The target is enterobactin synthase component D from Pseudomonadales.

Target sequence: MHAVEQPANIRQAATKRRAEFLAGRLCARAAIDQLTGRNEIPGIGKHHAPLWPEGLCGSITHSDGYAAALAARRSDWRSLGLDIETLLEEQQAIELAREILTLQERQRLLSQEHAFEVTLAFSLKESLFKALYPLSGTRFYFEHAELLEWQTDGYARLRLLTDLSSEWCRGREFVGRFELKERQLLTLVAIPSEL

Starting minibinder: MRLREIVREFLENGPEDADPVVVFEVRENGKKWYLALAPPERIEEIEEIPVPDVLGDDMDEEELREFLREFLEMDEEEIEEFFEDR

This is the structural model for those sequences.
């Protein structure tokens, strides 16, 4: 699993991962409680995706000791994607840029801050995947989405580069939001309900 | 309250009590969602919470064991302790 020296260190790593998972479910329960007044916890569905209570949608994330969840009524939001990341180190960002960014993104974004821009694209694409997968049922990967622009006020715009379904097709654009504090980056993508 | 303000305030000032989860209501264009956060120092406090109180009950025991093994990468000793503590 990890390069640990002794069984005790292995158990501590597994305990931390378990605690992060449980914390994500507790976050989801707390958010759902605000919506329904009941202590409901999302189930575990195919591919370990959360199963939200009927009429609700949401997203759960955990990374590096943080956990978070979003929840909303589907009458307000059709789907939500959430992701939290610690900024990549500069060398990691350089090494991962080709896997995370399209050629156009690399030409446009990497003329600036590598660690931030690669981490942001990674996290926003994770949030986009989480928001779209419940709706499309189709997996897609980093090369299938593109971060078109972002602003320091936390606005971002993404574009889908492949067809996922008849509804979610190439060229569709999405609004993302993000916030960075020190080295922790939170991103989300929210798909509003249609009238 | 804007998402940016909620996240910044939480990461800077997080809850000081023992509650590992803090929930915020966020409104955008008259629509709302709830954001719940748990920072690292609070997560250590929840590891003793029994599984039935947290995980949904959509899985039988065999399915849950597979999930613990494959997704959470628990070894067999950890899995048995998990079920003994529930």
């Amino acid at each position: 699993m990890h390069a640990v020296e002794q069984p005790a260190n292995i158990r501590q790593a597994a305990t931390k991962r378990r605690a992060e998972f449980l914390a994500g479910r507790l976050c989801a329960r707390a958010a759902i409680d605000q919506l329904t007044g009941r202590n409901e916890i999302p189930g575990i569905g195919k591919h370990h995706a959360p199963l939200w209570p009927e009429g609700l949608c949401g997203s759960i994330t955990h990374s590096d000791g943080y956990a978070a969840a979003l929840a909303a009524r589907r009458s307000d939001w059709r789907s939500l994607g959430l992701d939290i990341e610690t900024l990549l180190e500069e060398q990691q960002a350089i090494e991962l840029a080709r896997e995370i960014l399209t050629l156009q993104e690399r030409q446009r974004l990497l003329s600036q801050e590598h660690a931030f821009e690669v981490t942001l694209a990674f996290s926003l694409k994770e949030s986009l995947f989480k928001a779209l997968y419940p709706l499309s049922g189709t997996r897609f990967y980093f090369e299938h989405a593109e971060l078109l622009e972002w602003q320091t006020d936390g606005y971002a715009r993404l574009r889908l580069l492949t067809d996922l379904s008849s509804e979610w097709c190439r060229g569709r654009e999405f609004v993302g939001r993000f916030e960075l504090k020190e080295r922790q980056l939170l991103t989300l993508v929210a798909i509003p309900s249609e009238l | 309250m804007r998402l940016r303000e909620i996240v910044r305030e939480f990461l800077e000032n997080g809850p000081e009590d023992a509650d590992p989860v803090v929930v915020f209501e966020v409104r955008e264009n008259g629509k709302k969602w709830y954001l719940a956060l748990a920072p690292p120092e609070r997560i250590e406090e929840i590891e003793e919470i029994p599984v039935p109180d947290v995980l949904g009950d959509d899985m039988d025991e065999e399915e849950l064991r597979e999930f613990l093994r494959e997704f959470l990468e628990m070894d067999e000793e950890e899995i048995e302790e998990f079920f003994e503590d529930r």

All structures and binding outcomes here are computed predictions, and none comes from an experiment.

What happens when the binder receives Y34I, A36F and I46V? Its Tyr34 and Ala36, on strand 2, pair backbones with the target's Ala71 and Ala69, while loop residue Ile46 rests on the target's Leu22, Ala23 and Leu26.

The candidate is predicted to weaken binding and has no reliable placement. Ala36 faces the target's Cys27, where a phenyl ring may not fit.

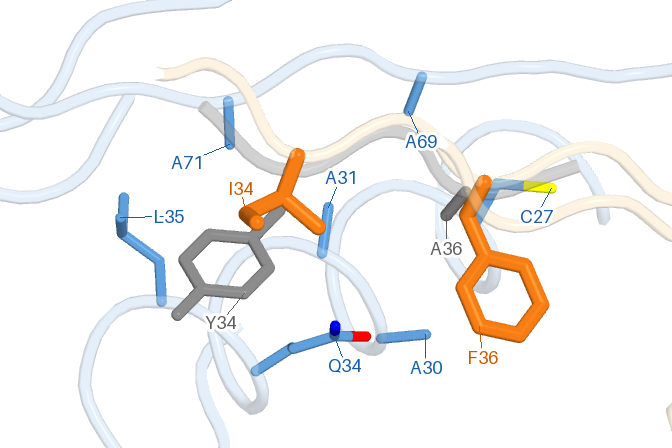
Y34I and A36F near the target's Cys27, Gln34 and Ala71, with old side chains gray, new ones orange and target residues blue. Each close-up shows one of several predicted models, with close polar atoms joined by dashes; the discussion ignores those that don't recur across predictions.

How does the starting binder respond to A36L, M74W and E81W? Ala36 meets the target's Cys27, loop residue Met74 touches its Arg18, and Glu81 in helix 4 forms a salt bridge with its Arg11.

Predicted affinity decreases, and the binding geometry is uncertain. Crowding at position 36 is again plausible, as is the loss of the charge pair.

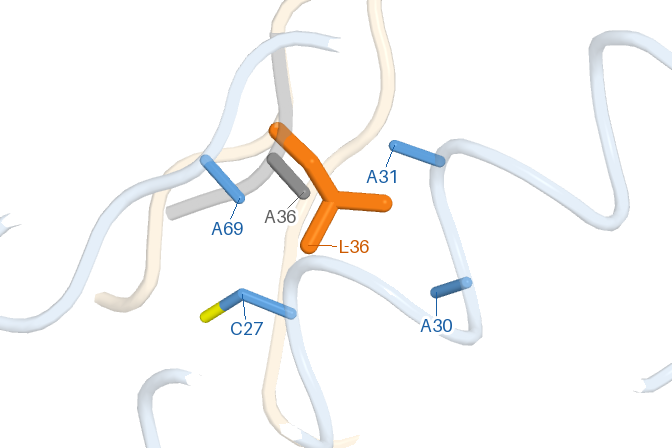
A36L beside the target's Cys27, Ala30, Ala31 and Ala69.

What follows from E28T, A38P and I43M? Glu28 on strand 1 pairs with the target's Arg177, Ala38 on strand 2 hydrogen-bonds to its Ala67 backbone, and Ile43 in helix 2 lies against its Ala19, Ala23 and Tyr66.

The set is predicted to destabilize the complex, and no dependable model emerges. Proline lacks an amide hydrogen and could interrupt the strand pairing, while threonine cannot keep the salt bridge.

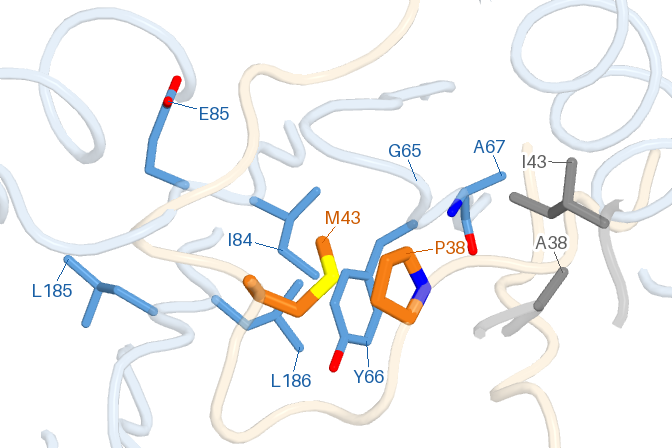
I43M and A38P overlaid on the earlier pose, near the target's Gly65, Tyr66 and Ala67.

What do L11F, D53E and M74F do together? Leu11 in helix 1 contacts the target's Tyr66 and Lys181; in the loops, Asp53 grazes its Ile41 and Met74 meets its Arg18.

Predicted affinity increases greatly, and this candidate becomes the parent sequence for further changes. Phe11 keeps leucine's partners and adds the target's Glu182 and Gln184, whereas Glu53 and Phe74 make only glancing contact. The ring's broader coverage is the likeliest explanation, although it is not tested alone.

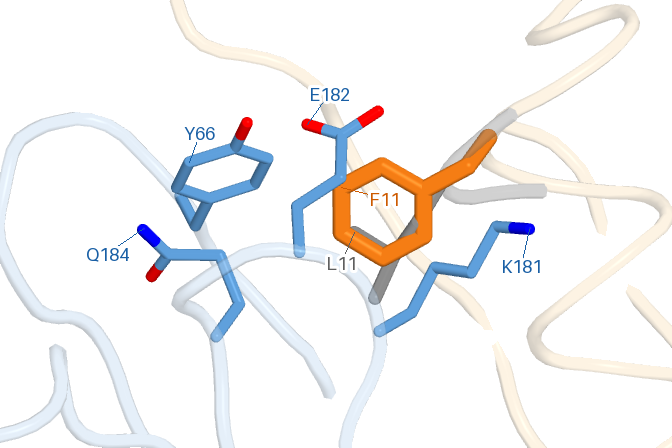
L11F among the target's Tyr66, Lys181, Glu182 and Gln184.

How does that parent sequence fare with L35I, A38M and E73G? Leu35 on strand 2 touches the target's Leu70 and Leu82, Ala38 bonds to its Ala67 backbone, and loop residue Glu73 forms a salt bridge with its Arg17.

The substitutions are predicted to strengthen binding, and all are carried forward. Met38 preserves the backbone pairing and reaches the target's Ala23 and Leu26. That added nonpolar packing may outweigh Ile35 losing the target's Leu82 and Gly73 giving up the salt bridge.

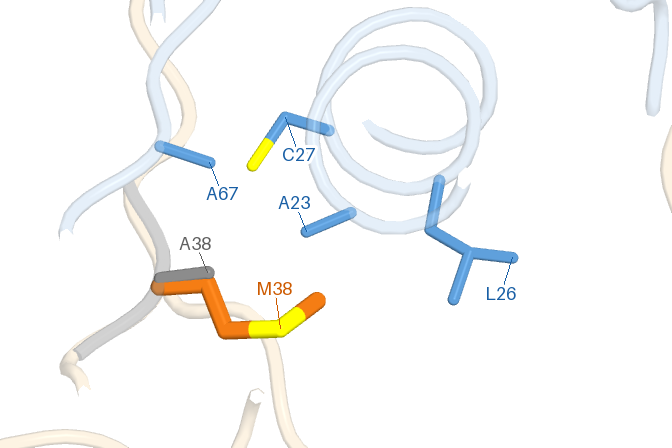
A38M with the target's Ala23, Leu26, Cys27 and Ala67.

What is the effect of W33M, A36V and E78W? Trp33 on strand 2 spans the target's Leu70, Ala72, Trp77, Leu80 and Leu188, Ala36 faces its Cys27, and Glu78 in helix 4 pairs with its Arg18.

The combination is predicted to be severely damaging. Met33 covers less of the patch, Trp78 trades a salt bridge for packing, and Val36 also presses on the target's Ala30 and Ala31. Helix 1 loses contacts too, so the branched valine may be nudging the binder out of place.

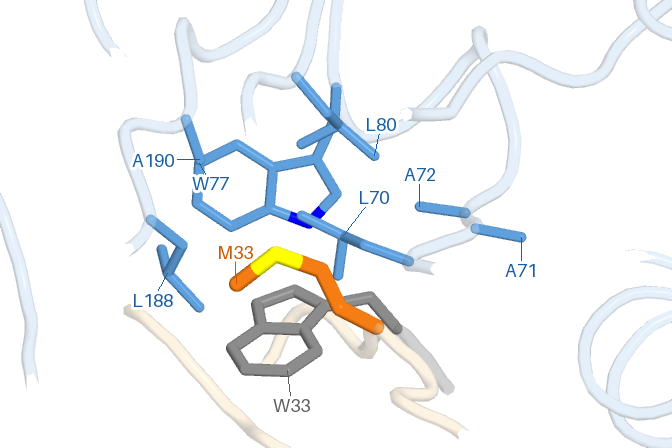
W33M against the target's Leu70, Trp77 and Ala190.

Where do W33I, P40I and I43L lead? Trp33 covers the patch around the target's Trp77, while Pro40 and Ile43 in helix 2 both touch its Gly65 and Tyr66.

Predicted affinity is essentially unchanged, and the parent sequence stays. Ile33 retains the target's Leu70, Trp77 and Leu80. Ile40 gains a backbone bond to the target's Gly65 and spreads over its Ala19, Glu20 and Ala23, but Leu43 withdraws from Gly65 and Tyr66, so gains and losses may cancel.

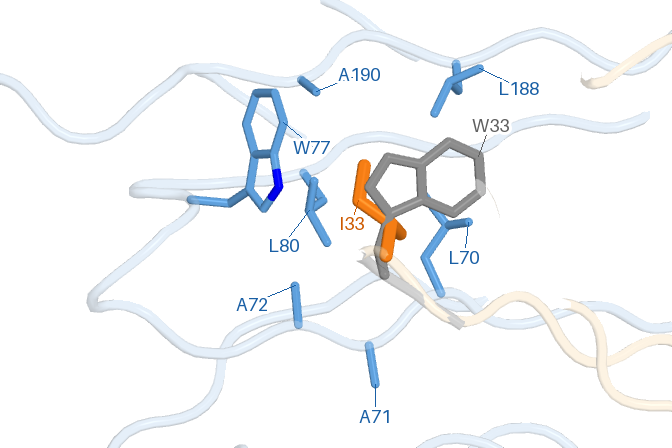
W33I near the target's Leu70, Trp77 and Leu80.

What about L3F, I35G and L72I? Leu3 in helix 1 nestles against the target's Arg177, Phe178, Glu179 and Leu188, Ile35 sits on its Leu70, and Leu72 in helix 3 meets its Phe21.

This candidate is predicted to weaken binding sharply. Phe3 finds no lasting partner, Gly35 scarcely reaches the target, and other helix 1 contacts fall away, although Ile72 adds the target's Arg17. The ring probably fits poorly, and glycine both removes packing and may loosen the strand.

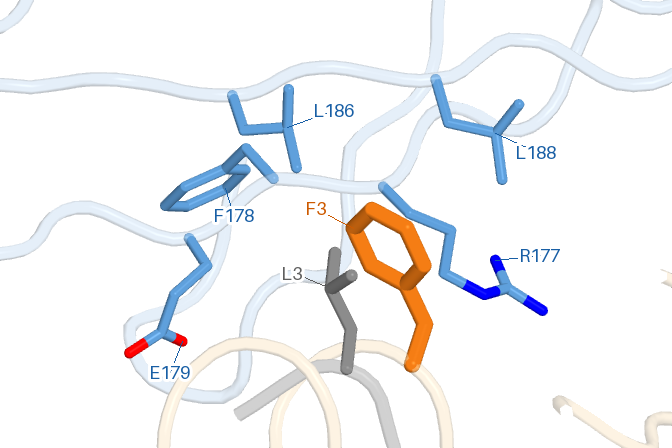
L3F near the target's Arg177, Phe178, Glu179 and Leu188.

How do Y34R, I43L and F71E affect the complex? Tyr34 lies on the target's Ala31, Gln34 and Leu35, Ile43 on its Ala19, Ala23 and Gly65 to Ala67, and Phe71 in helix 3 on its His48.

They are predicted to be tolerated without benefit, and are not kept. Arg34 preserves tyrosine's contacts, presumably through its long aliphatic stem, and hydrogen-bonds to the target's Gln34 backbone. Glu71 bonds to the target's His48, while Leu43 keeps only its Ala19.

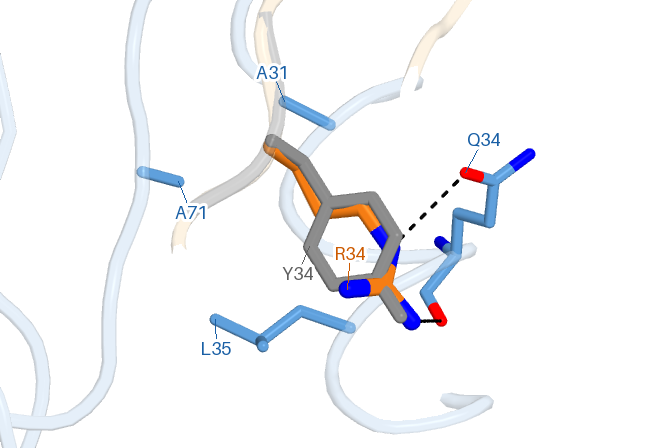
Y34R beside the target's Ala31, Gln34, Leu35 and Ala71.

What comes of K32W, A36G and M38W, all on strand 2? Lys32 bonds through its backbone to the target's Trp77, Ala36 touches its Cys27, and Met38 packs against its Ala23 and Leu26.

Predicted affinity decreases steeply, with no trustworthy bound arrangement. Glycine may make the strand too flexible, and tryptophan may be too bulky for the space methionine occupies.

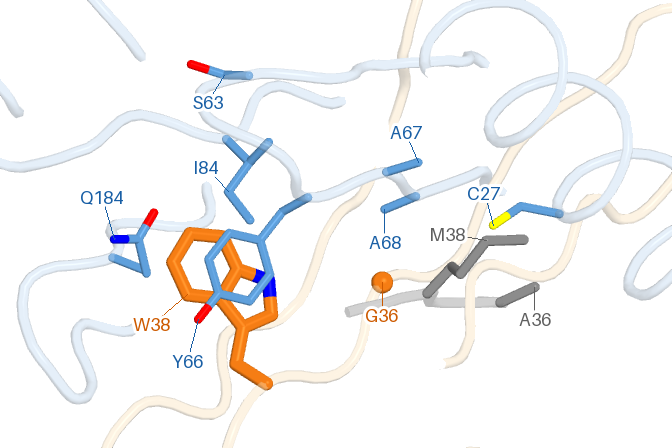
M38W and A36G overlaid on the earlier pose, near the target's Cys27, Tyr66 and Ala67.

What changes with W33F, I35L and F71E? Trp33 and Ile35 share the target's Leu70, and Phe71 leans on its His48.

Predicted binding holds level, leaving the parent sequence in place. Phe33 reproduces tryptophan's contacts, Leu35 regains the target's Leu82, and Glu71 again bonds to its His48. Similar hydrophobic side chains appear interchangeable on this part of the strand.

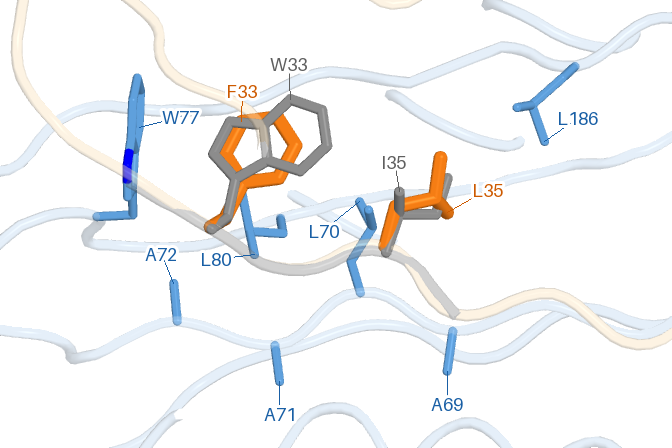
W33F and I35L over the target's Leu70, Trp77 and Leu80.

How does the binder take V23L, E28K and Y34D? On strand 1, Val23 touches the target's Ala30 and Gln34 and Glu28 pairs with its Arg177; Tyr34 covers its Ala31, Gln34 and Leu35.

These substitutions are predicted to destabilize the complex greatly, leaving its geometry unresolved. Lysine would put a positive charge near the target's Arg177, and aspartate offers little nonpolar surface for packing. Either could contribute, as could the larger leucine.

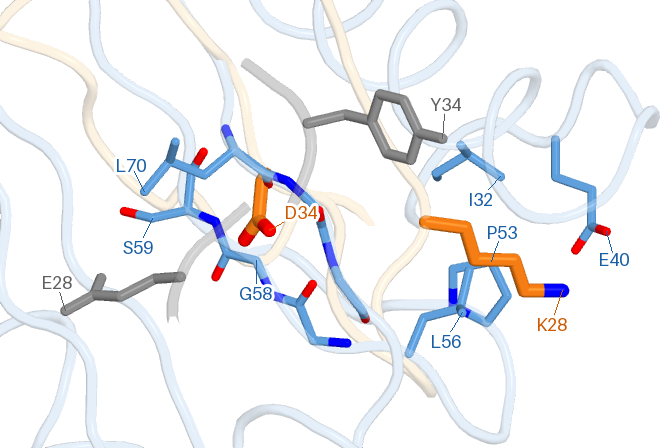
Y34D and E28K overlaid on the earlier pose, with the target's Leu70, Ala71 and Ala72 among the residues drawn.

What results when W33I and P40I are combined with F71E? The original residues contact the target's Trp77 patch, its Gly65 and Tyr66, and its His48, respectively.

The candidate is predicted to be neutral and is set aside. Ile40 again bonds to the target's Gly65, but the binder's Ile43 loses the target's Tyr66 and Ala67, and Glu71 merely brushes its Arg17. Helix 2 seems to redistribute its packing with little net gain.

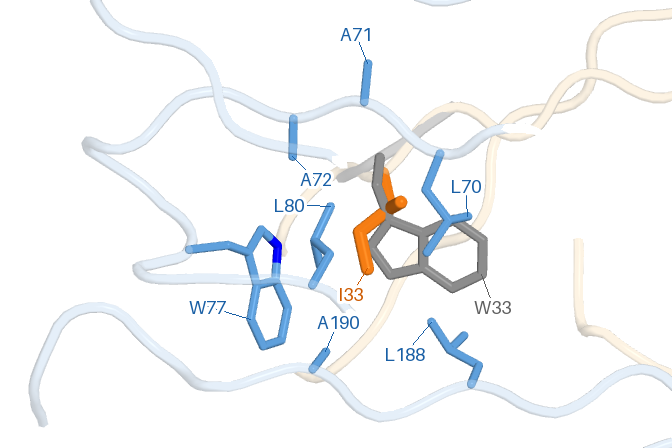
W33I within reach of the target's Leu70, Trp77 and Leu80.

What do Y34I, I43Y and G73Y bring? Tyr34 rests by the target's Gln34, Ile43 lies between its Ala19 and Tyr66, and Gly73 skims its Ala14.

Predicted affinity stays about the same, so the parent sequence remains. Ile34 keeps tyrosine's contacts, which suggests that Y34I was not the main problem when paired with A36F. Tyr43 bonds to the target's Gly65 backbone and Tyr73 packs on its Ala13, Ala14 and Arg17; why these additions yield no gain is unclear.

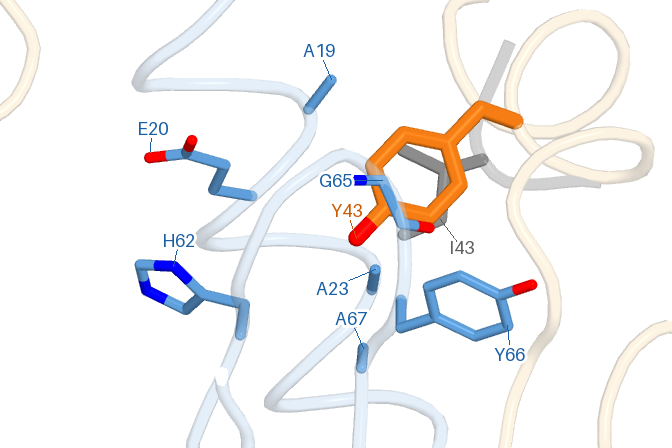
I43Y near the target's Ala19, Ala23 and Gly65.

How do W33I and P40I behave alongside L37F? Trp33 covers the target's Trp77 patch, Pro40 meets its Gly65 and Tyr66, and Leu37 on strand 2 touches its Ala68.

The set is predicted to be advantageous and is kept. Phe37 extends to the target's Leu186, while Ile33 and Ile40 sit much as before. Since that pair gave no gain in other combinations, the new ring probably makes the difference, though it may depend on their presence.

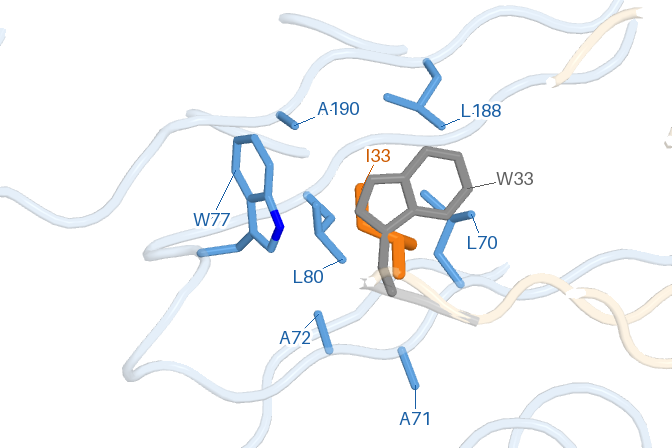
W33I with the target's Leu70, Trp77 and Leu80.

This candidate is the best overall, predicted to bind far more strongly than the starting design through a confidently modelled interface.

Its sequence: MRLREIVREFFENGPEDADPVVVFEVRENGKKIYIAFMPIERIEEIEEIPVPEVLGDDMDEEELREFLREFLGFDEEEIEEFFEDR

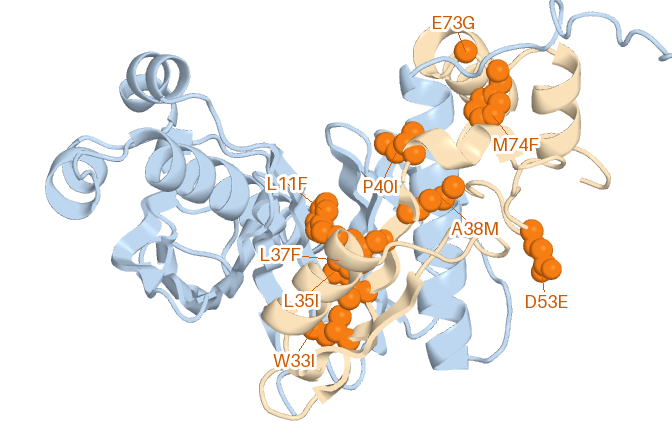
The final complex, with the target pale blue, the binder pale orange and side chains that differ from the start as orange spheres.

The predictions favor a binder whose strand 2 pairs, through positions 34, 36 and 38, with the target's Ala71, Ala69 and Ala67. Position 36 appears to need alanine, as every candidate replacing it is predicted to bind worse. Positions 33 and 35 suit hydrophobic side chains over the target's Leu70, and position 34 accepts tyrosine, isoleucine or arginine. Phenylalanine at 37 and methionine at 38 extend the nonpolar packing.

In helix 1, the models favor leucine at position 3 and phenylalanine at 11, against the target's Tyr66 and Lys181. Glutamates at binder positions 28 and 78 complement the target's Arg177 and Arg18, while positions 40, 43, 71 and 73 are more permissive. Although each was seen only alongside other substitutions, the choices to avoid are glycine or proline in the pairing strand, added bulk at 3 or 36, tryptophan at 38, aspartate at 34 and a positive charge at 28.